Editing a minibinder against a bS18 acetyltransferase

The target is [ribosomal protein bS18]-alanine N-acetyltransferase from Sporomusaceae.

Target sequence: MSVANVSFYAMSWDDIDAVVALEQATFSMPWSRDAFETELSSNPLARYIVMKEDGKFVGYAGMWFVLDEAHIMNVAIEASCRGRGLGKALMQQMLHIAASNGVESMTLEVRRSNCTARHLYAEFGFIERGVRPGYYTDNGEDALLLWLEDLARWA

Starting binder sequence: QAFANAVMLEAFLEIFEFLEKYLEEQAEKYAKGEITEEEFKEAYREVKDALRVLTRSAYSGAAR

The two are predicted to dock like this:
């Protein structure tokens, strides 16, 4: 059974309340509302999208296009919606957007302990290329630096 | 804690624009034969490495 009625939209001001709420519910060191507002108003490199299922907000993701690289900033799915392939669908859309814009590679940081996310990224072919020791200041956890090259096939 | 966002982003974008212009100049030198392909690729790699560090510095600790 495929992912049913999901749709993707560029993040807009009307989405900010839902995005901030999900960010705060998902991450131990969440971005502020001001951070998202600044991305929308002032960052020409930013590409933020929201995912809706039957018109209902279920997640969001954002990245920056820096030269020929996409740097993932945030990926989040509503807790009640997890385990249904929505994270995969969201990442596929991010890869499609980057590839369609001529981006050659994608990178992200992920907690060493986040086994669910690491498994998902491995399914796309992301490879560990480095470690940032003590990157997450809440508990001193390392970040794994993951890279996916040759994005053209995702266009 | 705020991602001190407007000031940090503005600084990042100024540096980004400077580095883009630097790369344009290197591409012109390569096209004129003033530097080798290897020298241009090295300049490009160095700019990408710098921007990766600066991108990390422009936002504080996104948890995933």
């Amino acid at each position: 059974m495929s992912v049913a009625n999901v749709s993707f939209y560029a993040m807009s001001w009307d989405d900010i309340d839902a995005v901030v709420a999900l960010e705060q519910a998902t991450f131990s060191m969440p971005w502020s509302r001001d951070a998202f507002e600044t991305e929308l108003s002032s960052n020409p490199l930013a590409r933020y999208i929201v995912m809706k299922e039957d018109g209902k907000f279920v997640g969001y993701a954002g990245m920056w296009f820096v030269l020929d690289e996409a740097h993932i900033m945030n990926v989040a799915i509503e807790a009640s919606c997890r385990g249904r392939g929505l994270g995969k669908a969201l990442m596929q859309q991010m890869l499609h957007i980057a590839a369609s814009n001529g981006v050659e590679s994608m990178t992200l940081e992920v907690r060493r302990s986040n086994c669910t996310a690491r498994h998902l990224y491995a399914e796309f072919g992301f490879i560990e290329r480095g470690v940032r020791p003590g990157y997450y200041t809440d508990n001193g956890e390392d970040a794994l630096l993951l890279w996916l090259e040759d994005l053209a096939r995702w266009a | 804690q705020a991602f001190a966002n407007a000031v940090m982003l503005e600084a990042f974008l100024e540096i980004f624009e400077f580095l883009e212009k630097y790369l344009e100049e290197q591409a012109e030198k390569y096209a004129k034969g003033e530097i080798t392909e290897e020298e241009f690729k090295e300049a490009y790699r160095e700019v990408k490495d710098a921007l990766r560090v600066l991108t990390r510095s422009a936002y504080s600790g996104a948890a995933r």

All structures here are computer models, and every effect on binding is predicted from them rather than measured.

Step 1. Thr55Val improves predicted binding over the starting design, which serves as the first reference. In the binder's second helix, threonine and valine both rest against target Trp64 and His71. The two are close in size, but valine has a methyl in place of the hydroxyl, which probably suits these aromatic neighbors better. The binder's tail also gains contacts with target Tyr136 and Trp31. This design becomes the reference.

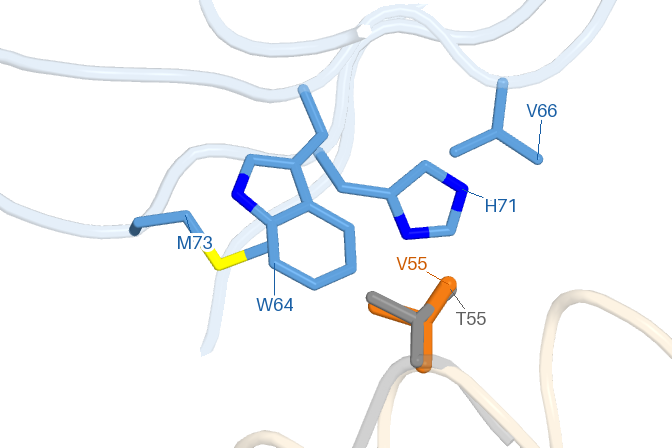
Thr55Val beside target Trp64, Val66, His71 and Met73, with the old side chain gray, the new one orange and target residues blue. Throughout, dashed lines are the polar contacts of just the one model drawn; the description keeps to bonds found in a majority of the models.

Step 2. Phe16Trp + Glu20Asp is computed to be unfavorable. Phe16, in the binder's first helix, spans target Leu45, Val66 and Leu67, whereas tryptophan keeps only Leu45. Shortening binder Glu20 removes a faint contact with target Leu67. The bulkier ring may fit this hydrophobic patch poorly, though the two edits cannot be judged separately. Neither is kept.

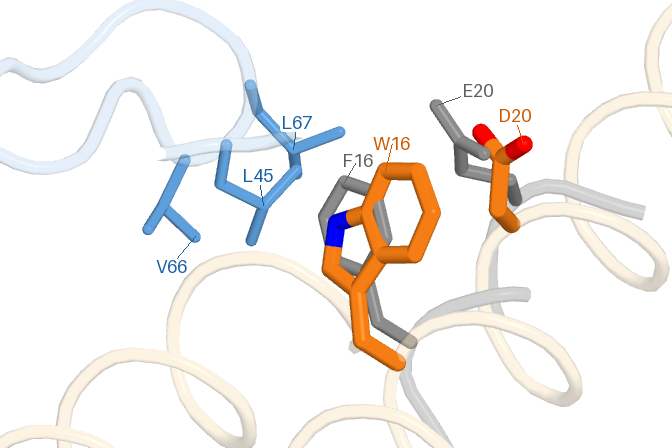
Phe16Trp + Glu20Asp with target Leu45, Val66 and Leu67.

Step 3. Ala63Asn leaves predicted binding essentially unchanged. The alanine, in the binder's tail, lies against target Tyr135 and Tyr136, and asparagine retains only the latter. This loop position appears to tolerate a polar side chain without profiting from it, and the reference keeps alanine.

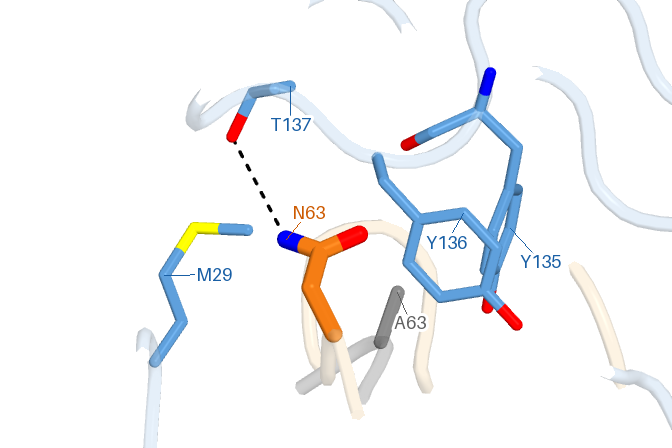
Ala63Asn with target Met29, Tyr135, Tyr136 and Thr137.

Step 4. Val47Asp makes the design much less likely to bind, by the model. The valine, in the second helix, only grazes target Leu67, and aspartate makes no lasting contact. Farther away, binder Arg64 loses its hold on target Glu23, Phe27 and Trp31. So faint a local contact hardly explains the loss; a charge in hydrophobic surroundings may disturb how the binder's helices sit. Valine stays.

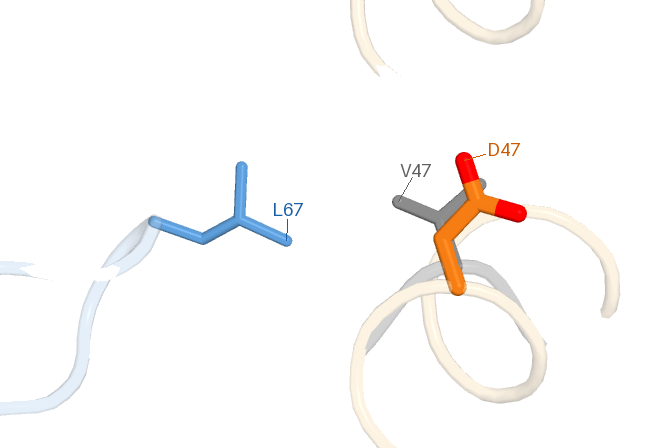
Val47Asp with target Leu67.

Step 5. Gly61Asn is computed to be roughly neutral. The glycine, in the loop after the second helix, has no stable partner on the target, and asparagine merely brushes target Met29 and Thr137. Such glancing contacts seem to add little, and the edit is dropped.

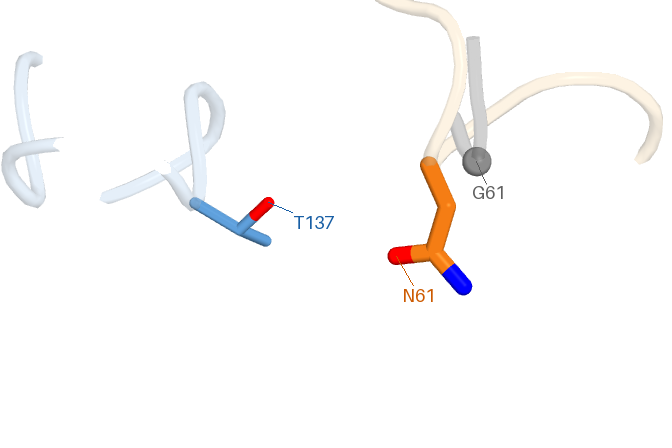
Gly61Asn with target Thr137.

Step 6. With Asn5Asp, predicted binding is about the same. The asparagine, in the binder's N-terminal loop, has only a marginal contact with target Ala35, which aspartate gives up. There is apparently little to lose here, and the new charge finds no partner. The reference stands.

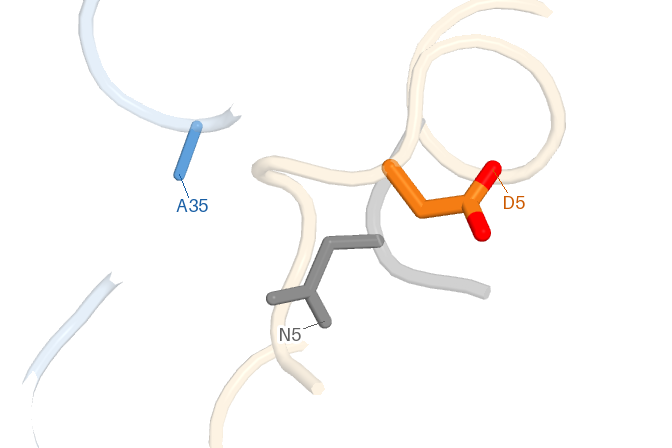
Asn5Asp with target Ala35.

Step 7. Val55Ile + Arg64Lys leaves the design about as likely to bind, by the model. Isoleucine keeps valine's contacts with target Trp64 and His71 and extends to Val66. At the binder's C-terminus, lysine preserves arginine's salt bridge to target Glu23, its packing against Phe27 and Trp31 and its backbone hydrogen bond to Arg111, but lets go of Asn74. Both edits conserve the side-chain chemistry, which plausibly explains the even result. Neither is adopted.

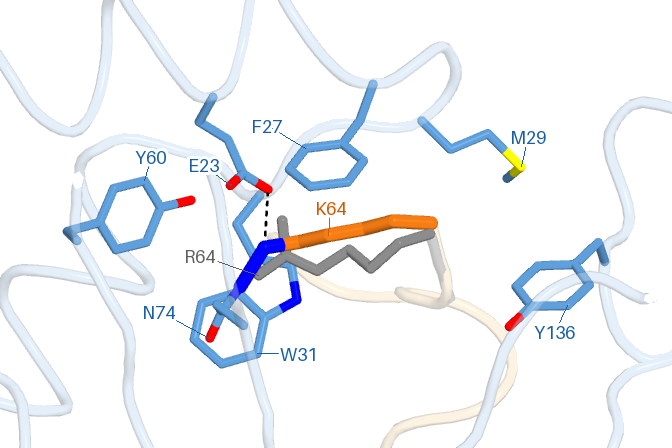
Arg64Lys with target residues including Glu23, Phe27, Trp31 and Asn74.

Step 8. Ala2Asn + Tyr59Val has no clear effect on predicted binding. In the N-terminal loop, where alanine skims target Asp34, asparagine forms hydrogen bonds to the backbone of target Met29 and Pro30. In the second helix, valine keeps tyrosine's contact with target Met73 and trades Trp31 for Trp64. Binder Arg64 meanwhile loses its salt bridge to target Glu23. Gains and losses may cancel, and the pair is set aside.

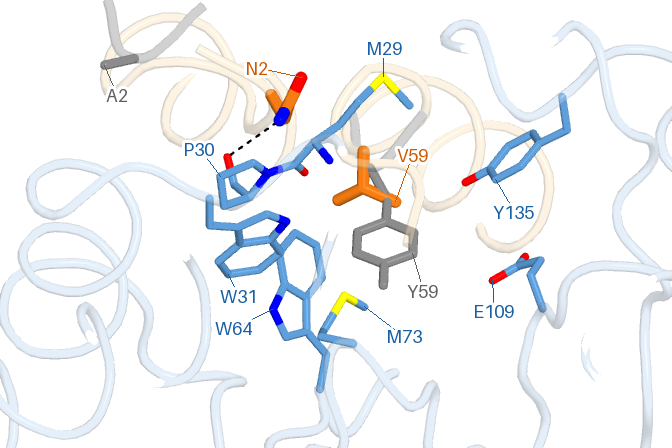
Ala2Asn + Tyr59Val with target residues including Met29, Pro30, Trp31, Trp64 and Met73.

Step 9. Arg56Ala is computed to be neither favorable nor unfavorable. The arginine, in the second helix, leans on target Leu145; alanine instead meets target Arg132 and has a backbone hydrogen bond to Tyr135. Since most of the side chain can go at no evident cost, it seems dispensable in this design. The reference retains arginine.

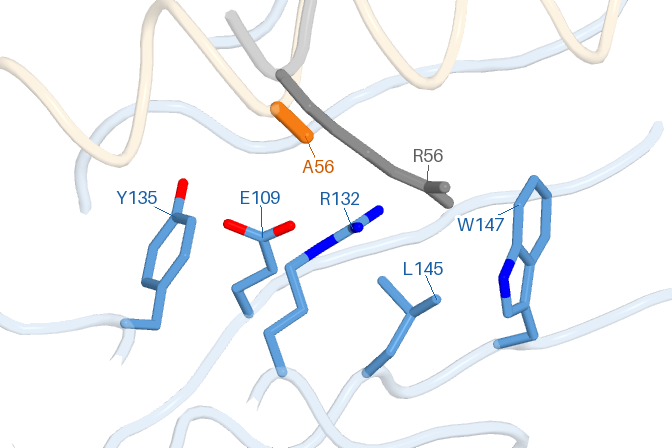
Arg56Ala with target Glu109, Arg132, Tyr135, Leu145 and Trp147.

Step 10. Phe16Met + Arg64Asp sharply reduces predicted binding. Methionine reaches target Val66 but misses Leu45 and Leu67, which the phenyl ring also covers. Aspartate abandons arginine's site at target Glu23, Phe27 and Trp31 and pairs with target Arg111 instead. Poorer hydrophobic coverage and repulsion from target Glu23 are both plausible causes, and the new salt bridge evidently does not compensate. Both edits are discarded.

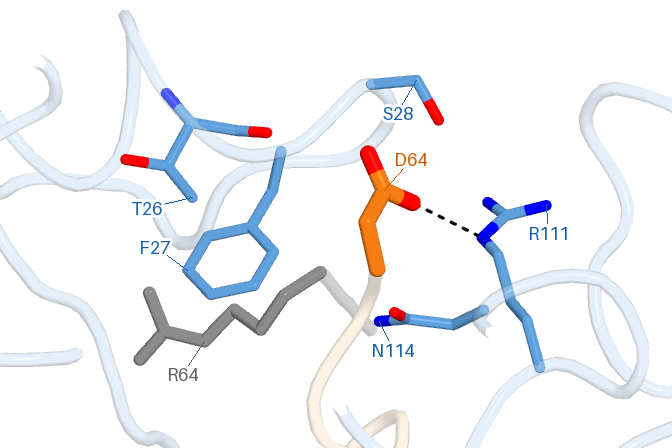
Arg64Asp, with the old binder laid onto the new pose, near target Thr26, Phe27, Ser28, Arg111 and Asn114.

Step 11. Leu13Tyr + Val47Leu is computed to be strongly unfavorable. Binder Leu13, in the first helix, sits against target Pro44 and Leu45, while tyrosine holds only Pro44. Leucine at position 47 makes fuller contact with target Leu67 than valine does, but binder Leu23 and Tyr44 both lose theirs. The larger side chains may crowd an already well-fitted surface, although either edit could be responsible. The reference is unchanged.

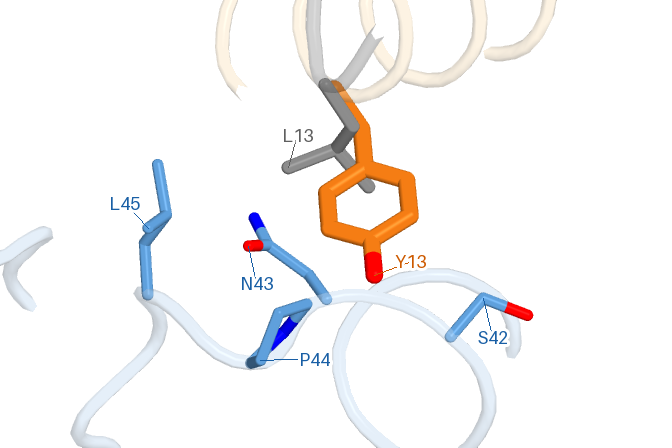
Leu13Tyr with target Ser42, Asn43, Pro44 and Leu45.

Step 12. After Ala2Asp + Tyr44Arg, predicted binding is effectively unchanged. Binder position 2 remains at the fringe, close to target Asp34. In the second helix, binder Tyr44 lies against target Leu67 and Asp68 and forms a hydrogen bond to the latter; arginine replaces all this with a salt bridge to Asp68. One way of engaging the carboxylate may be about as useful as the other. Neither edit is carried forward.

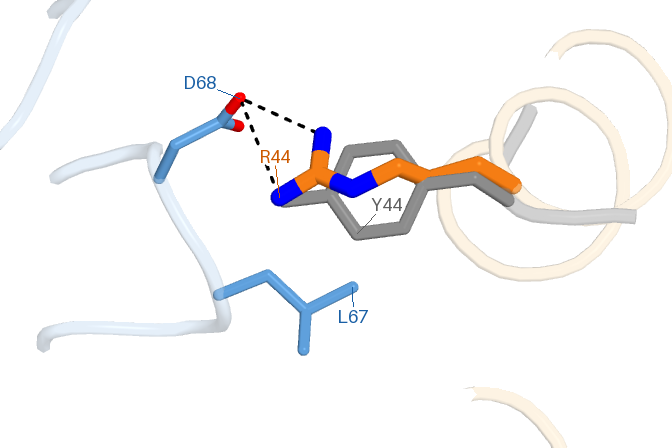
Tyr44Arg with target Leu67 and Asp68.

Step 13. Ala4Tyr + Ser60Lys makes the design more likely to bind, by the model. Binder Ala4, in the N-terminal loop, has no consistent contact, whereas tyrosine settles against target Trp31, Ala35, Thr38 and Glu39 and forms a hydrogen bond to Glu39. At the end of the second helix, lysine touches target Tyr135, as serine does. Binder Val55 also gains contact with target Met73. The tyrosine's ring and hydroxyl suit its partly nonpolar, partly acidic site and offer a plausible explanation, but neither edit is tested alone. This design becomes the reference.

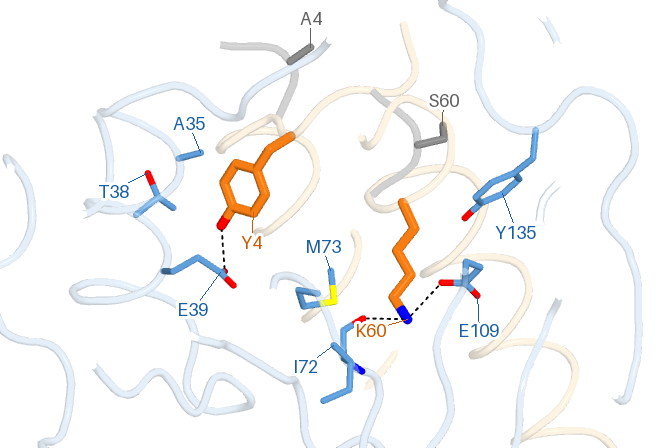
Ala4Tyr + Ser60Lys, with the old binder laid onto the new pose, among target residues including Ala35, Thr38, Glu39 and Tyr135.

Step 14. Tyr4Gln + Leu13Gln greatly reduces predicted binding. Glutamine at binder position 4 keeps none of tyrosine's contacts. At position 13, it exchanges leucine's packing against target Pro44 and Leu45 for a hydrogen bond to the backbone of target Ser42. Flexible polar side chains appear to be poor substitutes for this packing, though each edit's share of the loss is unknown. Both are rejected.

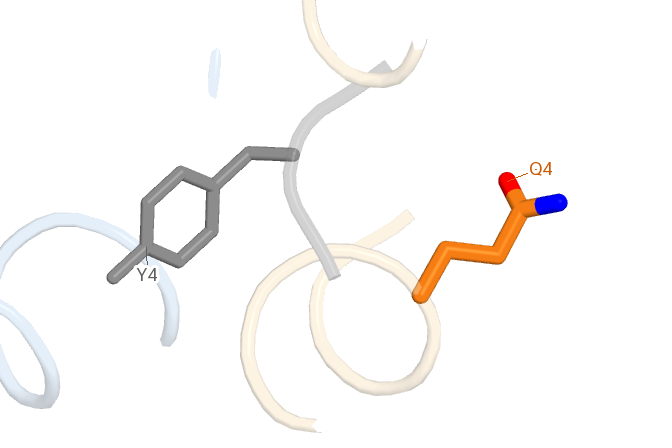
Tyr4Gln, with the old binder laid onto the new pose and no target residue near enough to draw.

Step 15. Arg64Lys on its own is computed to be about neutral. Lysine maintains the salt bridge to target Glu23 and the contact with Phe27, loses Trp31, and picks up Asn74 and a backbone hydrogen bond to Arg111. This suggests that either long, positively charged side chain can serve at the binder's C-terminus. Arginine remains in the reference.

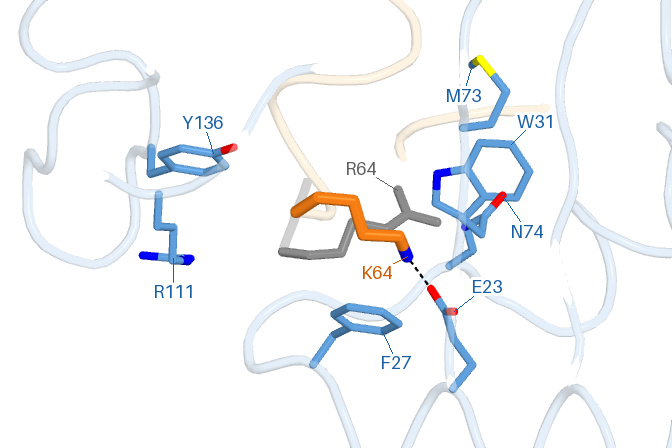
Arg64Lys with target residues including Glu23, Phe27, Trp31, Asn74 and Arg111.

Step 16. With Ala63Phe, the design is about as likely to bind as the reference, by the model. The alanine now has only light contacts with target Met29, Arg111 and Tyr136, while phenylalanine rests against target Trp31. The added aromatic contact brings no clear benefit, perhaps because holding a mobile tail in place carries its own cost. The edit is not kept.

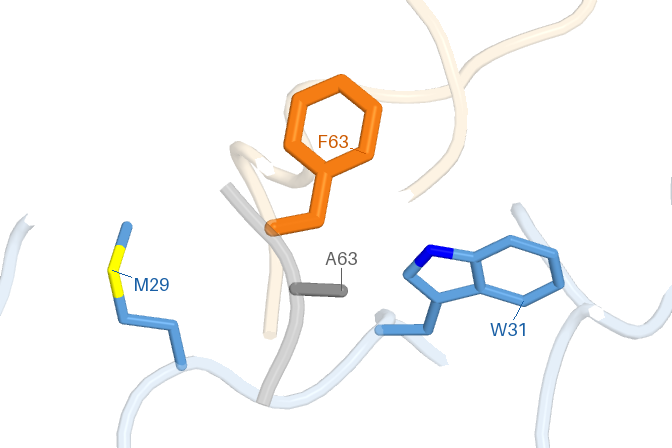
Ala63Phe with target Met29 and Trp31.

Step 17. Tyr44Phe + Arg64Lys leaves predicted binding much as it is. Phenylalanine cannot form tyrosine's hydrogen bond to target Asp68, but its ring still lies against Leu67 and Asp68. Lysine again pairs with target Glu23 beside Phe27 and Trp31. Because Arg64Lys alone is about neutral in step 15, the hydroxyl of binder Tyr44 probably contributes little. The reference stands.

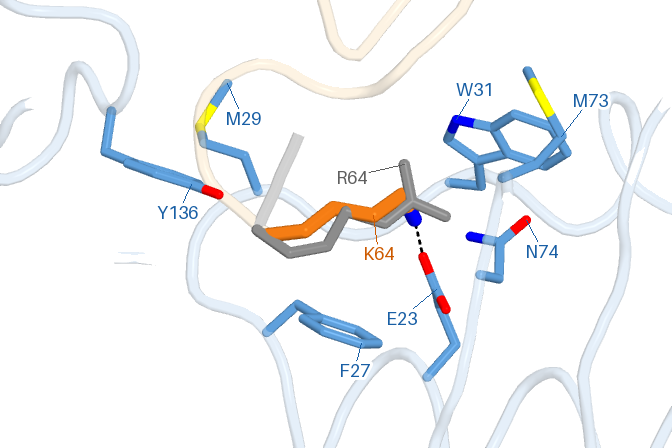
Arg64Lys with target residues including Glu23, Phe27, Met29 and Trp31.

Step 18. Leu9Tyr + Arg64Asn is computed to be highly unfavorable. Binder Leu9, in the first helix, nestles among target Thr38, Ser42, Asn43 and Trp64; tyrosine adds a hydrogen bond to Asn43 but loses Ser42. In the tail, asparagine keeps target Phe27 while giving up Trp31 and the salt bridge to Glu23. An oversized ring at position 9, a short uncharged residue at position 64, or both could account for the result. Neither edit is retained.

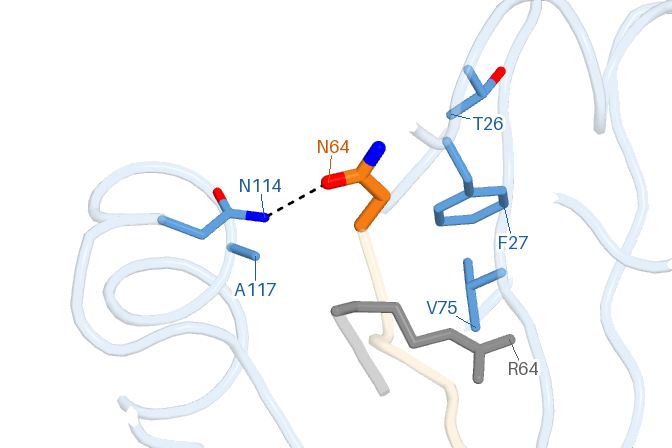
Arg64Asn, with the old binder laid onto the new pose, near target Thr26, Phe27, Val75, Asn114 and Ala117.

Step 19. Leu9Ala makes the design far less likely to bind, by the model. Alanine loses all of leucine's contacts with target Thr38, Ser42, Asn43 and Trp64, and a new contact between binder Leu13 and target Asn43 does not make up for them. Here a single edit is responsible, most likely because it leaves a gap where leucine fills the interface. Leucine stays.

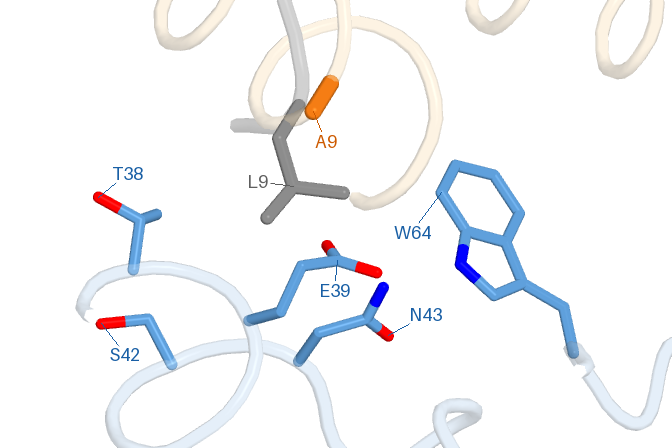
Leu9Ala with target Thr38, Glu39, Ser42, Asn43 and Trp64.

The best design overall is the reference from step 13, which carries Ala4Tyr + Thr55Val + Ser60Lys. Its predicted binding is improved over the start, and its interface is modelled with confidence.

Final binder sequence: QAFYNAVMLEAFLEIFEFLEKYLEEQAEKYAKGEITEEEFKEAYREVKDALRVLVRSAYKGAAR

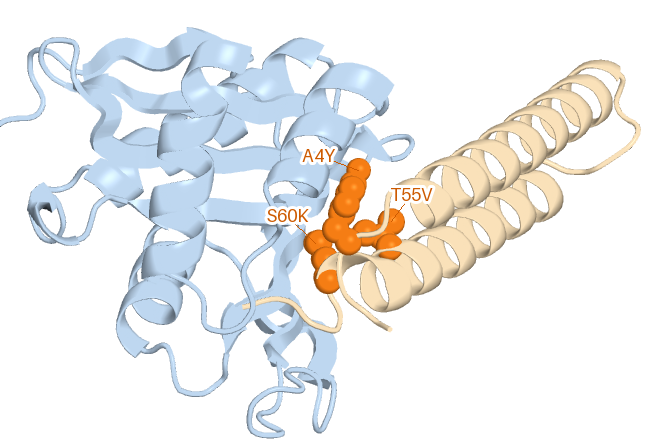
The final complex, with the target pale blue, the binder pale orange and side chains that differ from the start as orange spheres.

The predictions favor a binder whose two helices cover the target's hydrophobic surface at Leu45, Trp64, Val66 and Leu67 with closely fitting nonpolar side chains. The clearest evidence, from single edits, supports leucine over alanine at binder position 9, valine over threonine at 55, and valine over aspartate at 47, even though that last position scarcely meets the target. Paired edits suggest keeping binder Leu13 and Phe16, and that isoleucine is acceptable at 55. Binder Phe12, Leu23 and Leu51 complete this face, while Lys48 and Arg52 form salt bridges to target Asp68 and Glu69, but none of these is tested by an edit.

Near the ends of the binder, the predictions favor tyrosine at position 4, reaching target Trp31 and Glu39 and introduced together with lysine at 60, and either arginine or lysine at position 64, beside target Glu23 and Phe27. Binder positions 2, 5, 44, 56, 59, 61 and 63 tolerate the substitutions tried, some only in pairs, without a clear gain.

The changes to avoid, by these predictions, are truncating binder Leu9 and placing an acid at position 47. Less certainly, because they come in pairs, the same goes for tyrosine at 9 or 13, glutamine at 4 or 13, tryptophan or methionine at 16, aspartate at 20, leucine at 47, and a short neutral or acidic residue at 64. A new hydrogen bond or salt bridge does not by itself improve predicted binding, and the edits that are carried forward preserve the hydrophobic fit already in place.